Side-chain changes in a minibinder directed at a glycine cleavage H protein

A lone phenylalanine, set on a strand among aliphatic and acidic residues, marked the site studied on the probable glycine cleavage system H protein. The binder was a 72-residue miniprotein that faced this site with its first and fourth helices. All structures and effects on binding were computed with a model, and none was measured.

Target sequence: MSFDIPENLYYTESHEWVDPETGKIGITDYAQDELGDIVFVEFPGVGDHLETDDELGVVESIKAVSDIYAPVSGEVTAVNEALEGEPELLNDDPYGEGWLVELDLDSTDEVESLLTPEEYESQL

Starting binder sequence: SRQRVKVLNLLFDYLVREYPGQEDIAREYERLDVAKQFDRSIGVLERYVREADIPEENREIMQRILEKLAAQ

A model of the two together, with the target as the first chain:
């Protein structure tokens, strides 16, 4: 089974994605498939500053709880409040409506240490 | 709310599929109107989770879900 891995994003080994143009962060199609039905999401506070690899939130499914880690450093400017009522957007549209947080990135240079779509795909 | 009912029903479906053997408790849940009898429905699934042979880590996840639903 192949997973969707958009070409314009960067990835972590722990299955987070970041869009360097928008500052949005979420979980991959692979991650949502492994978790199963997602039922709760916990967010950081808007205004919090995160360093790379800080915990930014928690995703809970019926069968698993996963900590979500910041791929890059930045200030949290928004959280996806739609996930409070529709956490299944993480399963259904992980790269679109299923985004988790938006950061104002400290620097775009950090993206250079992340996995490209091809590198991420090769480790699955 | 609709979300709370959806989550409780997802948990029930998972329990019956992965941890069968609690047929009397499952039938008790199926007879409830989950939206109107939400607190009773939670209590029934709390018994399912307690009585079924579920690994401790998985049991803790399900108990956490039920606690969050009950707190709303």
């Amino acid at each position: 089974m192949s997973f969707d891995i958009p070409e314009n994003l960067y990835y972590t080994e722990s299955h987070e994605w970041v869009d360097p143009e928008t500052g949005k962060i979420g979980i991959t199609d692979y991650a949502q498939d492994e978790l199963g039905d997602i039922v709760f999401v916990e967010f950081p506070g808007v205004g919090d500053h995160l360093e790379t690899d800080d915990e930014l939130g928690v995703v809970e499914s019926i069968k698993a709880v996963s900590d979500i880690y910041a791929p890059v450093s930045g200030e949290v400017t928004a959280v996806n409040e739609a996930l409070e009522g529709e956490p299944e957007l993480l399963n259904d549209d992980p790269y679109g409506e299923g985004w988790l947080v938006e950061l104002d990135l400290d620097s775009t240079d950090e993206v250079e240490s992340l996995l490209t779509p091809e590198e991420y795909e090769s480790q699955l | 709310s609709r979300q709370r009912v959806k989550v409780l029903n997802l948990l029930f479906d998972y329990l019956v599929r992965e941890y069968p053997g609690q047929e009397d408790i499952a039938r008790e849940y199926e007879r409830l109107d989950v939206a109107k009898q939400f607190d009773r429905s939670i209590g029934v699934l709390e018994r399912y989770v307690r009585e079924a042979d579920i690994p401790e880590e998985n049991r803790e996840i399900m108990q956490r879900i039920l606690e969050k639903l009950a707190a709303q």

The first mutant combined R to H at position 64 with I to A at position 65, both in helix 4. R64 had formed salt bridges with target E42 and E60, while I65 had rested against target V39, F40 and I62. Together the changes sharply lowered predicted affinity. H64 only grazed target E60, and A65 scarcely reached target F40. Lost charge pairing and lost hydrophobic bulk were both plausible causes.

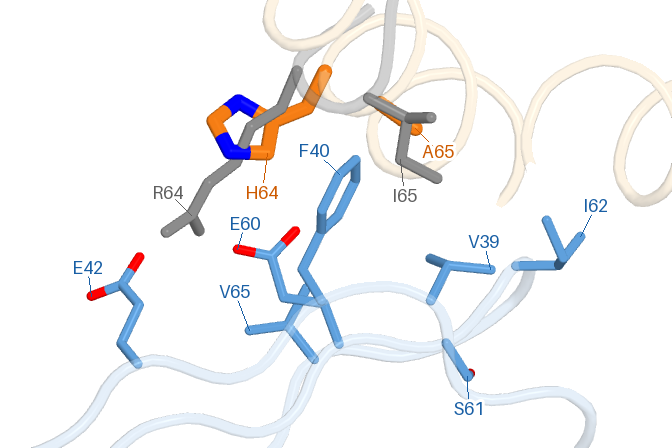
R to H at position 64 and I to A at position 65, with old side chains gray, new ones orange and target residues, including V39, F40, E42, E60 and I62, blue. Here and below, any dashes link polar atoms that lie close in one sampled model; the description keeps to bonds found in a majority of the models.

In helix 1, L to V at position 11 shortened a side chain that lay against target I62. The resulting binder was predicted to grip about as firmly as the starting sequence, which remained the working design. Valine kept the contact, suggesting that a smaller hydrophobic residue sufficed.

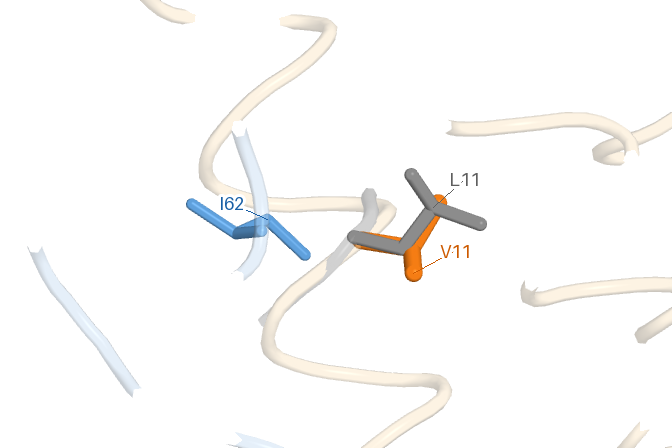
L to V at position 11, beside target I62.

I to R at position 65 placed a charge where isoleucine had met target V39, F40 and I62. In the model, this mutant engaged the target far less strongly than the working design. R65 still touched target V39 and formed a salt bridge with target E60, but binder K68 lost target E42 and binder L69 lost target F40. A new ion pair apparently could not replace a fitted nonpolar side chain.

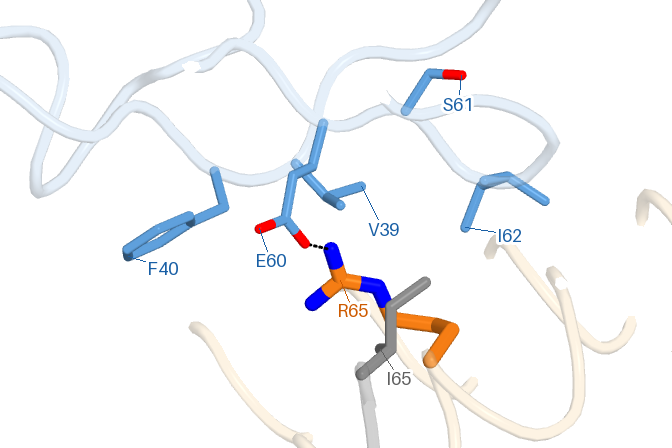
I to R at position 65, with target V39, F40, E60 and I62.

The binder was next modified by V to T at position 7 and N to Q at position 58. V7 had leaned on target V39, and N58 had only brushed target K63. Predicted affinity rose, and both changes were carried forward. T7 preserved the valine's contact, while Q58 made a hydrogen bond to the backbone of target K63. Glutamine's longer reach may have helped, although neither change was tested alone.

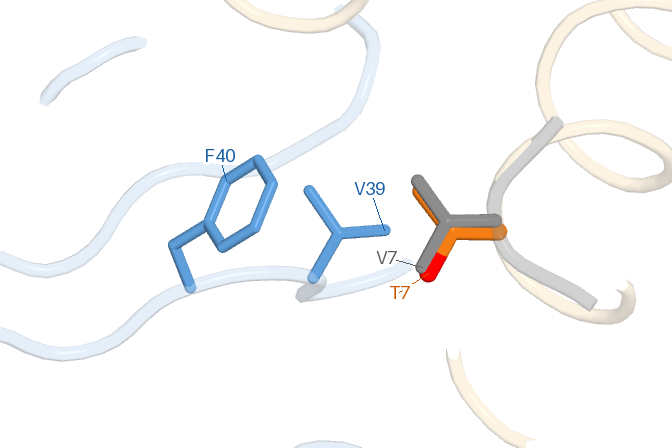
V to T at position 7, with target V39 and F40.

E to R at position 60 of the binder reversed the charge of a helix 4 residue that had no lasting contact with the target. The computed effect on binding was roughly neutral, and the change was not kept. Arginine likewise found no steady partner, which probably explained the indifference.

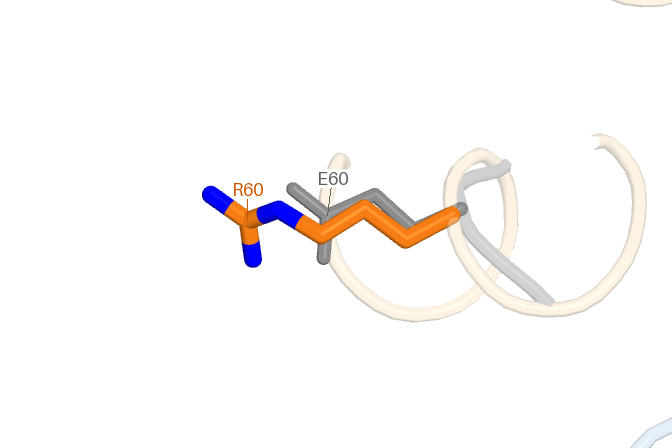
E to R at binder position 60, with no target residue near enough to be drawn.

L to Q at position 10 put an amide in place of a helix 1 leucine that sat against target D37 and I62. This lowered predicted affinity. Glutamine made only glancing contact with target D37, V39 and I62, and its polar tip was presumably a poorer partner for the aliphatic side chains there.

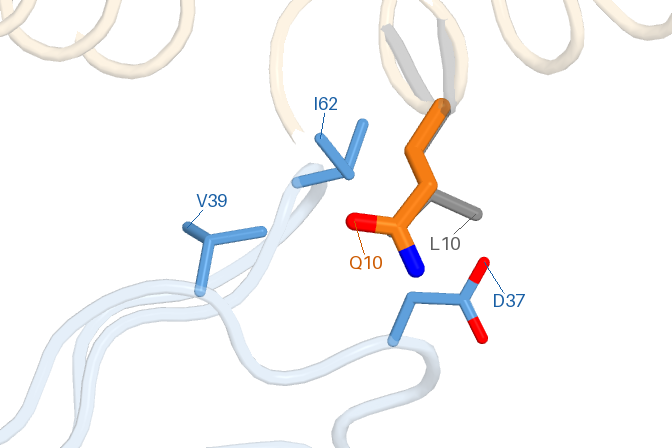
L to Q at position 10, with target D37, V39 and I62.

L to N at position 10 replaced the same leucine with a shorter amide, yielding a binder expected to hold the target far less firmly than the working design. N10 hardly touched target I62. Binder L11, Y14 and I61 also lost their respective contacts with target I62, K63 and V65, so the leucine seemed to help seat the surrounding interface.

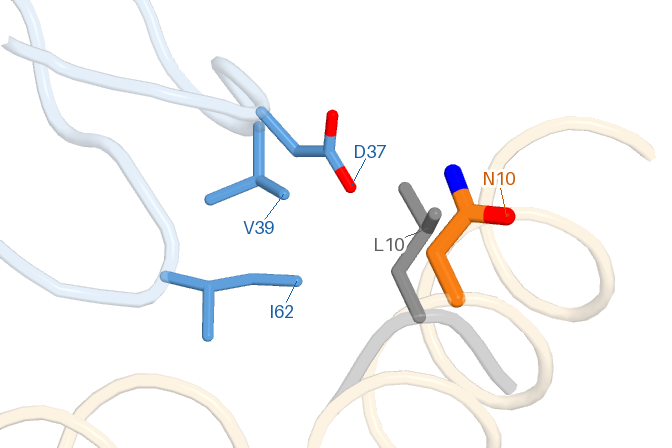
L to N at position 10, with target D37, V39 and I62.

M to H at position 62 altered a helix 4 residue that had only skimmed target I62. The mutant was predicted to engage the target more strongly and became the working design. H62 lay against target I62 and hydrogen-bonded to its backbone, although binder I61 lost target V65. Loops often leave backbone groups free to pair, and histidine probably satisfied one that methionine could not.

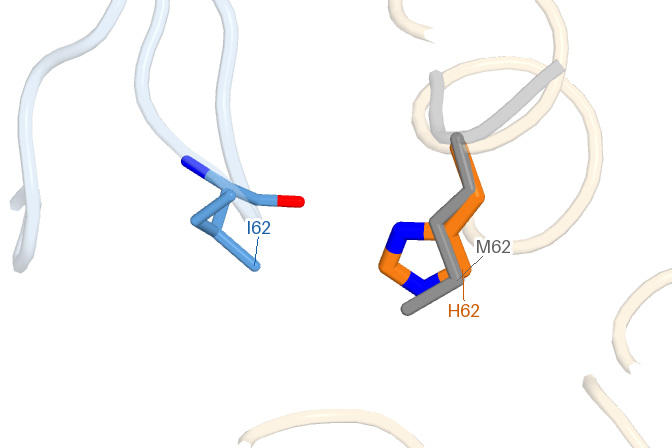
M to H at binder position 62, beside target I62.

L to Y at position 10 was then paired with K to N at position 68. L10 had contacted target D37 and I62, while K68 had lain across target F40 and formed salt bridges with target E42 and E60. Modelled affinity fell steeply. Neither new residue could be placed reliably, so there were no contacts from which to explain the result.

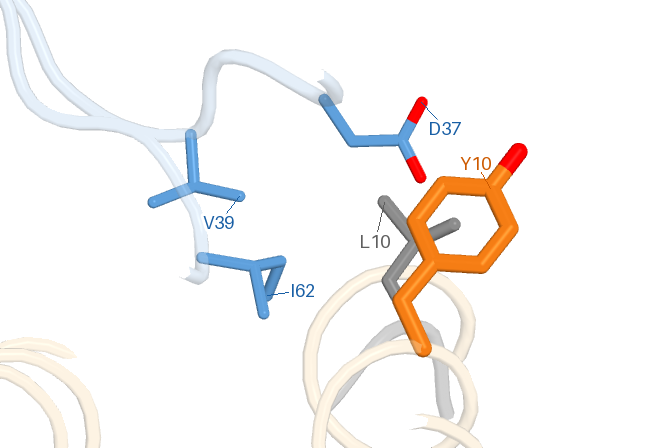
L to Y at position 10, with target D37, V39 and I62.

K to R at position 6 exchanged one basic residue for another in helix 1, where lysine had formed a salt bridge with target E88. The predicted effect was favorable, and the change was retained. R6 kept the bridge, pressed against that glutamate and hydrogen-bonded to the backbone of target I38. Nearby, binder R2 gained a salt bridge with target E88, and binder R2 and Q3 bonded to the backbone of target G85 and V39, respectively. Arginine's broad guanidinium group can serve several partners at once, and it may have settled this end of the helix.

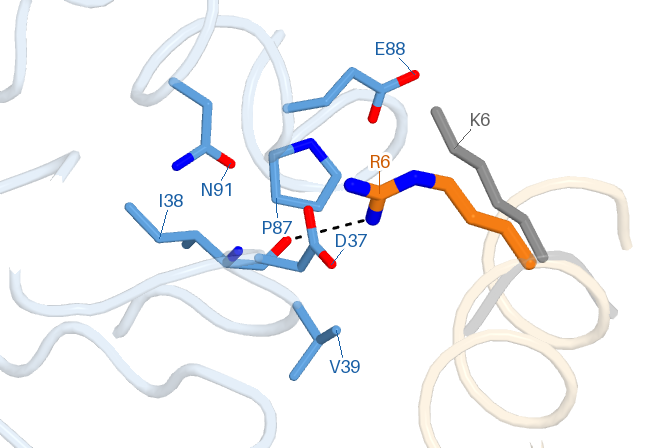
K to R at position 6, with target residues including I38, V39, P87 and E88.

L to K at position 69 introduced a charge where leucine had rested on target F40. The change reduced computed affinity. K69 merely brushed target V39, and although binder H62 gained packing against target I62, binder R64 lost its bridge to target E42 and binder I65 lost target V39. The aromatic ring appeared to prefer a nonpolar neighbor here.

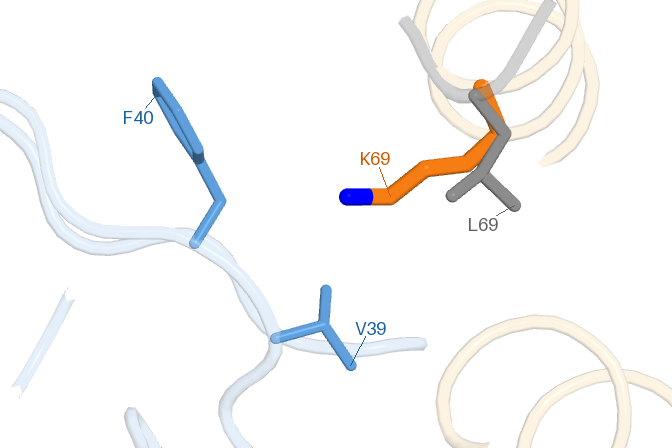
L to K at position 69, with target V39 and F40.

L to K at position 10 set a basic side chain where leucine had met target D37 and I62. The resulting binder was predicted to grip less firmly than the working design. Lysine kept those contacts and added a salt bridge with target E88. However, binder R2 lost target G85 and E88, and the hydrogen bond from binder R6 moved from the backbone of target I38 to that of target G85. The lysine may have competed for a glutamate that was already well paired.

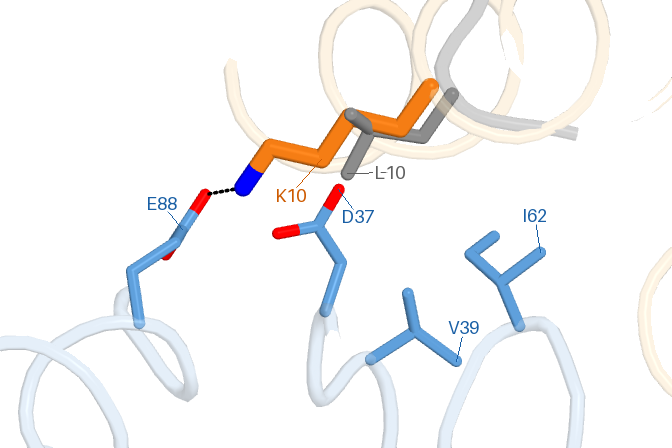
L to K at position 10, with target D37, V39, I62 and E88.

K to N at position 68 was next made alone, replacing the lysine that spanned target F40, E42 and E60. In the model, this mutant engaged the target less strongly. N68 scarcely reached target E60, binder R64 lost target E42, and binder I65 lost target V39 and F40. Asparagine probably lacked both the length and the charge needed. The decline was smaller than when tyrosine at position 10 accompanied it, suggesting that the tyrosine had carried its own cost, though the working design had changed in between.

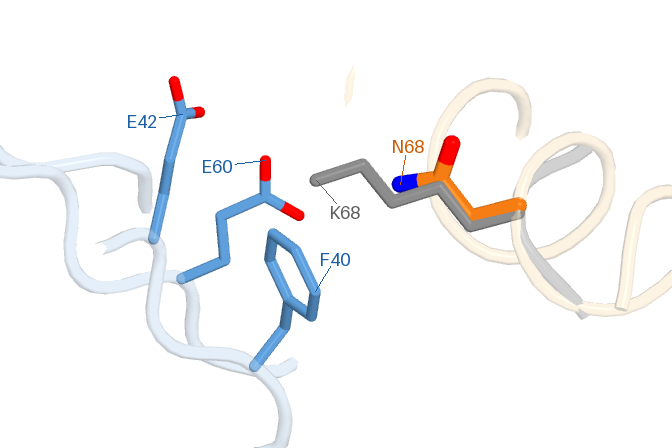
K to N at position 68, with target F40, E42 and E60.

R to K at position 6 and T to V at position 7 restored the starting residues there. R6 had engaged target I38 and E88, and T7 had by now touched both target V39 and F40. Predicted affinity fell. K6 kept only the salt bridge and V7 only target V39, while the bonds gained earlier by binder R2 and Q3 disappeared. This agreed with the benefit seen for arginine alone but left threonine's contribution unresolved.

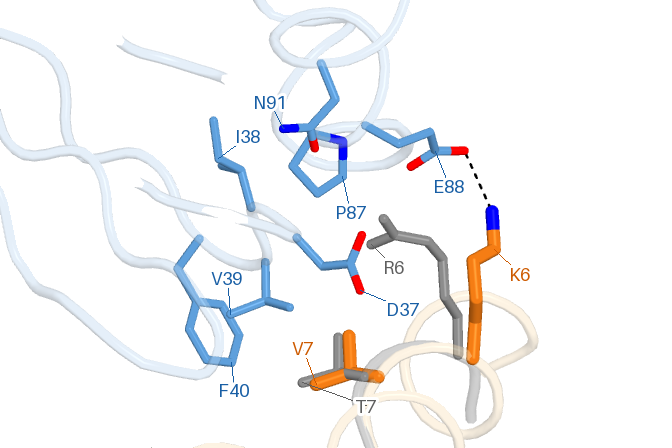
R to K at position 6 and T to V at position 7, with target residues including I38, V39, F40 and E88.

R to H at position 2 and Q to Y at position 72 altered opposite ends of the binder. R2 had bonded to target G85 and E88, whereas Q72, in the terminal loop, had only grazed target F40. The computed effect was detrimental. Neither new residue held a stable contact. Loss of the arginine's bonds was the likelier cause, but the changes were not separated.

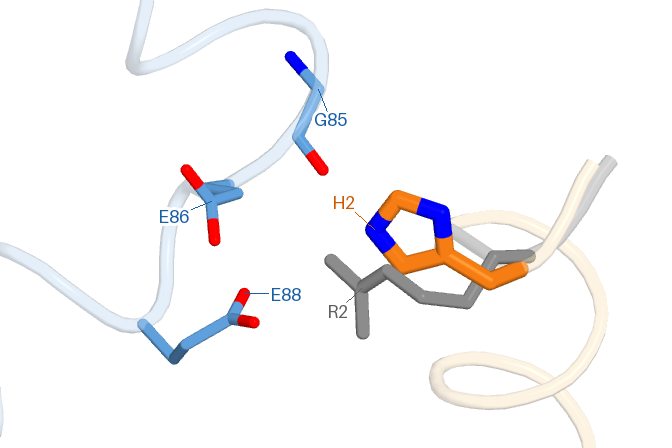
R to H at position 2, with target G85, E86 and E88.

I to L at position 61 moved the branch point of a helix 4 side chain lying against target K63 and A64. This left predicted affinity about the same, and isoleucine was kept. Leucine held those contacts and added target E60, while binder R64 lost its bridge to target E42 and its packing against target E60, and binder I65 lost target V39. The gains and losses may have balanced.

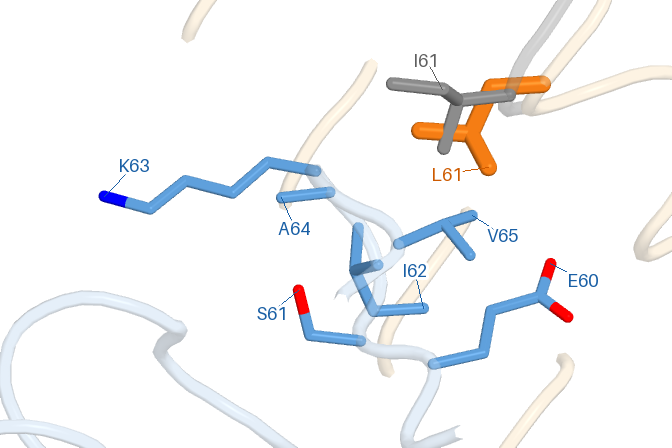
I to L at position 61, with target residues including E60, K63 and A64.

The best design overall carried K to R at position 6, V to T at position 7, N to Q at position 58 and M to H at position 62. It was predicted to bind far better than the starting sequence, and its interface was modelled with confidence.

Final binder sequence: SRQRVRTLNLLFDYLVREYPGQEDIAREYERLDVAKQFDRSIGVLERYVREADIPEEQREIHQRILEKLAAQ

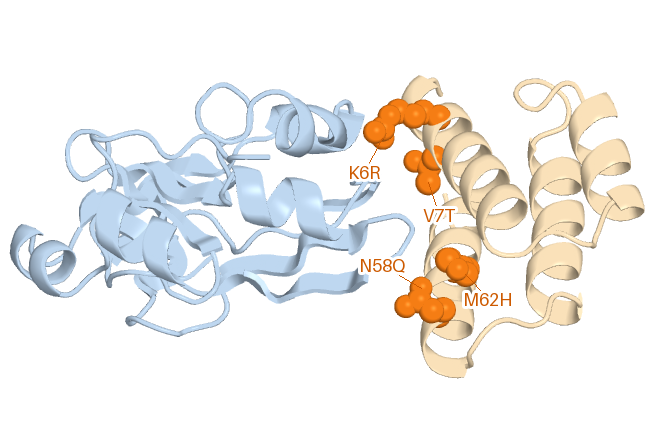
The whole final complex, with the target pale blue, the binder pale orange and side chains that differ from the start as orange spheres.

Taken together, the predictions favored a hydrophobic center flanked by long, basic side chains. At the center, they preferred leucine at binder position 10 against target D37 and I62, isoleucine at 65 over target V39, F40 and I62, and leucine at 69 on target F40. Positions 11 and 61 tolerated similar aliphatic residues. On the flanks, arginine at 6, and probably at 2, suited target E88 and the nearby backbone, while lysine at 68, and probably arginine at 64, suited target E42 and E60. Histidine at 62 was also favored, apparently for its hydrogen bond to the target backbone. T7 and Q58 were supported only as a pair, and the glutamine's bond did not persist in the final model. The predictions argued against polar or charged residues at positions 10, 65 and 69, against shortening the basic side chains, and against adding a salt bridge at the expense of established contacts.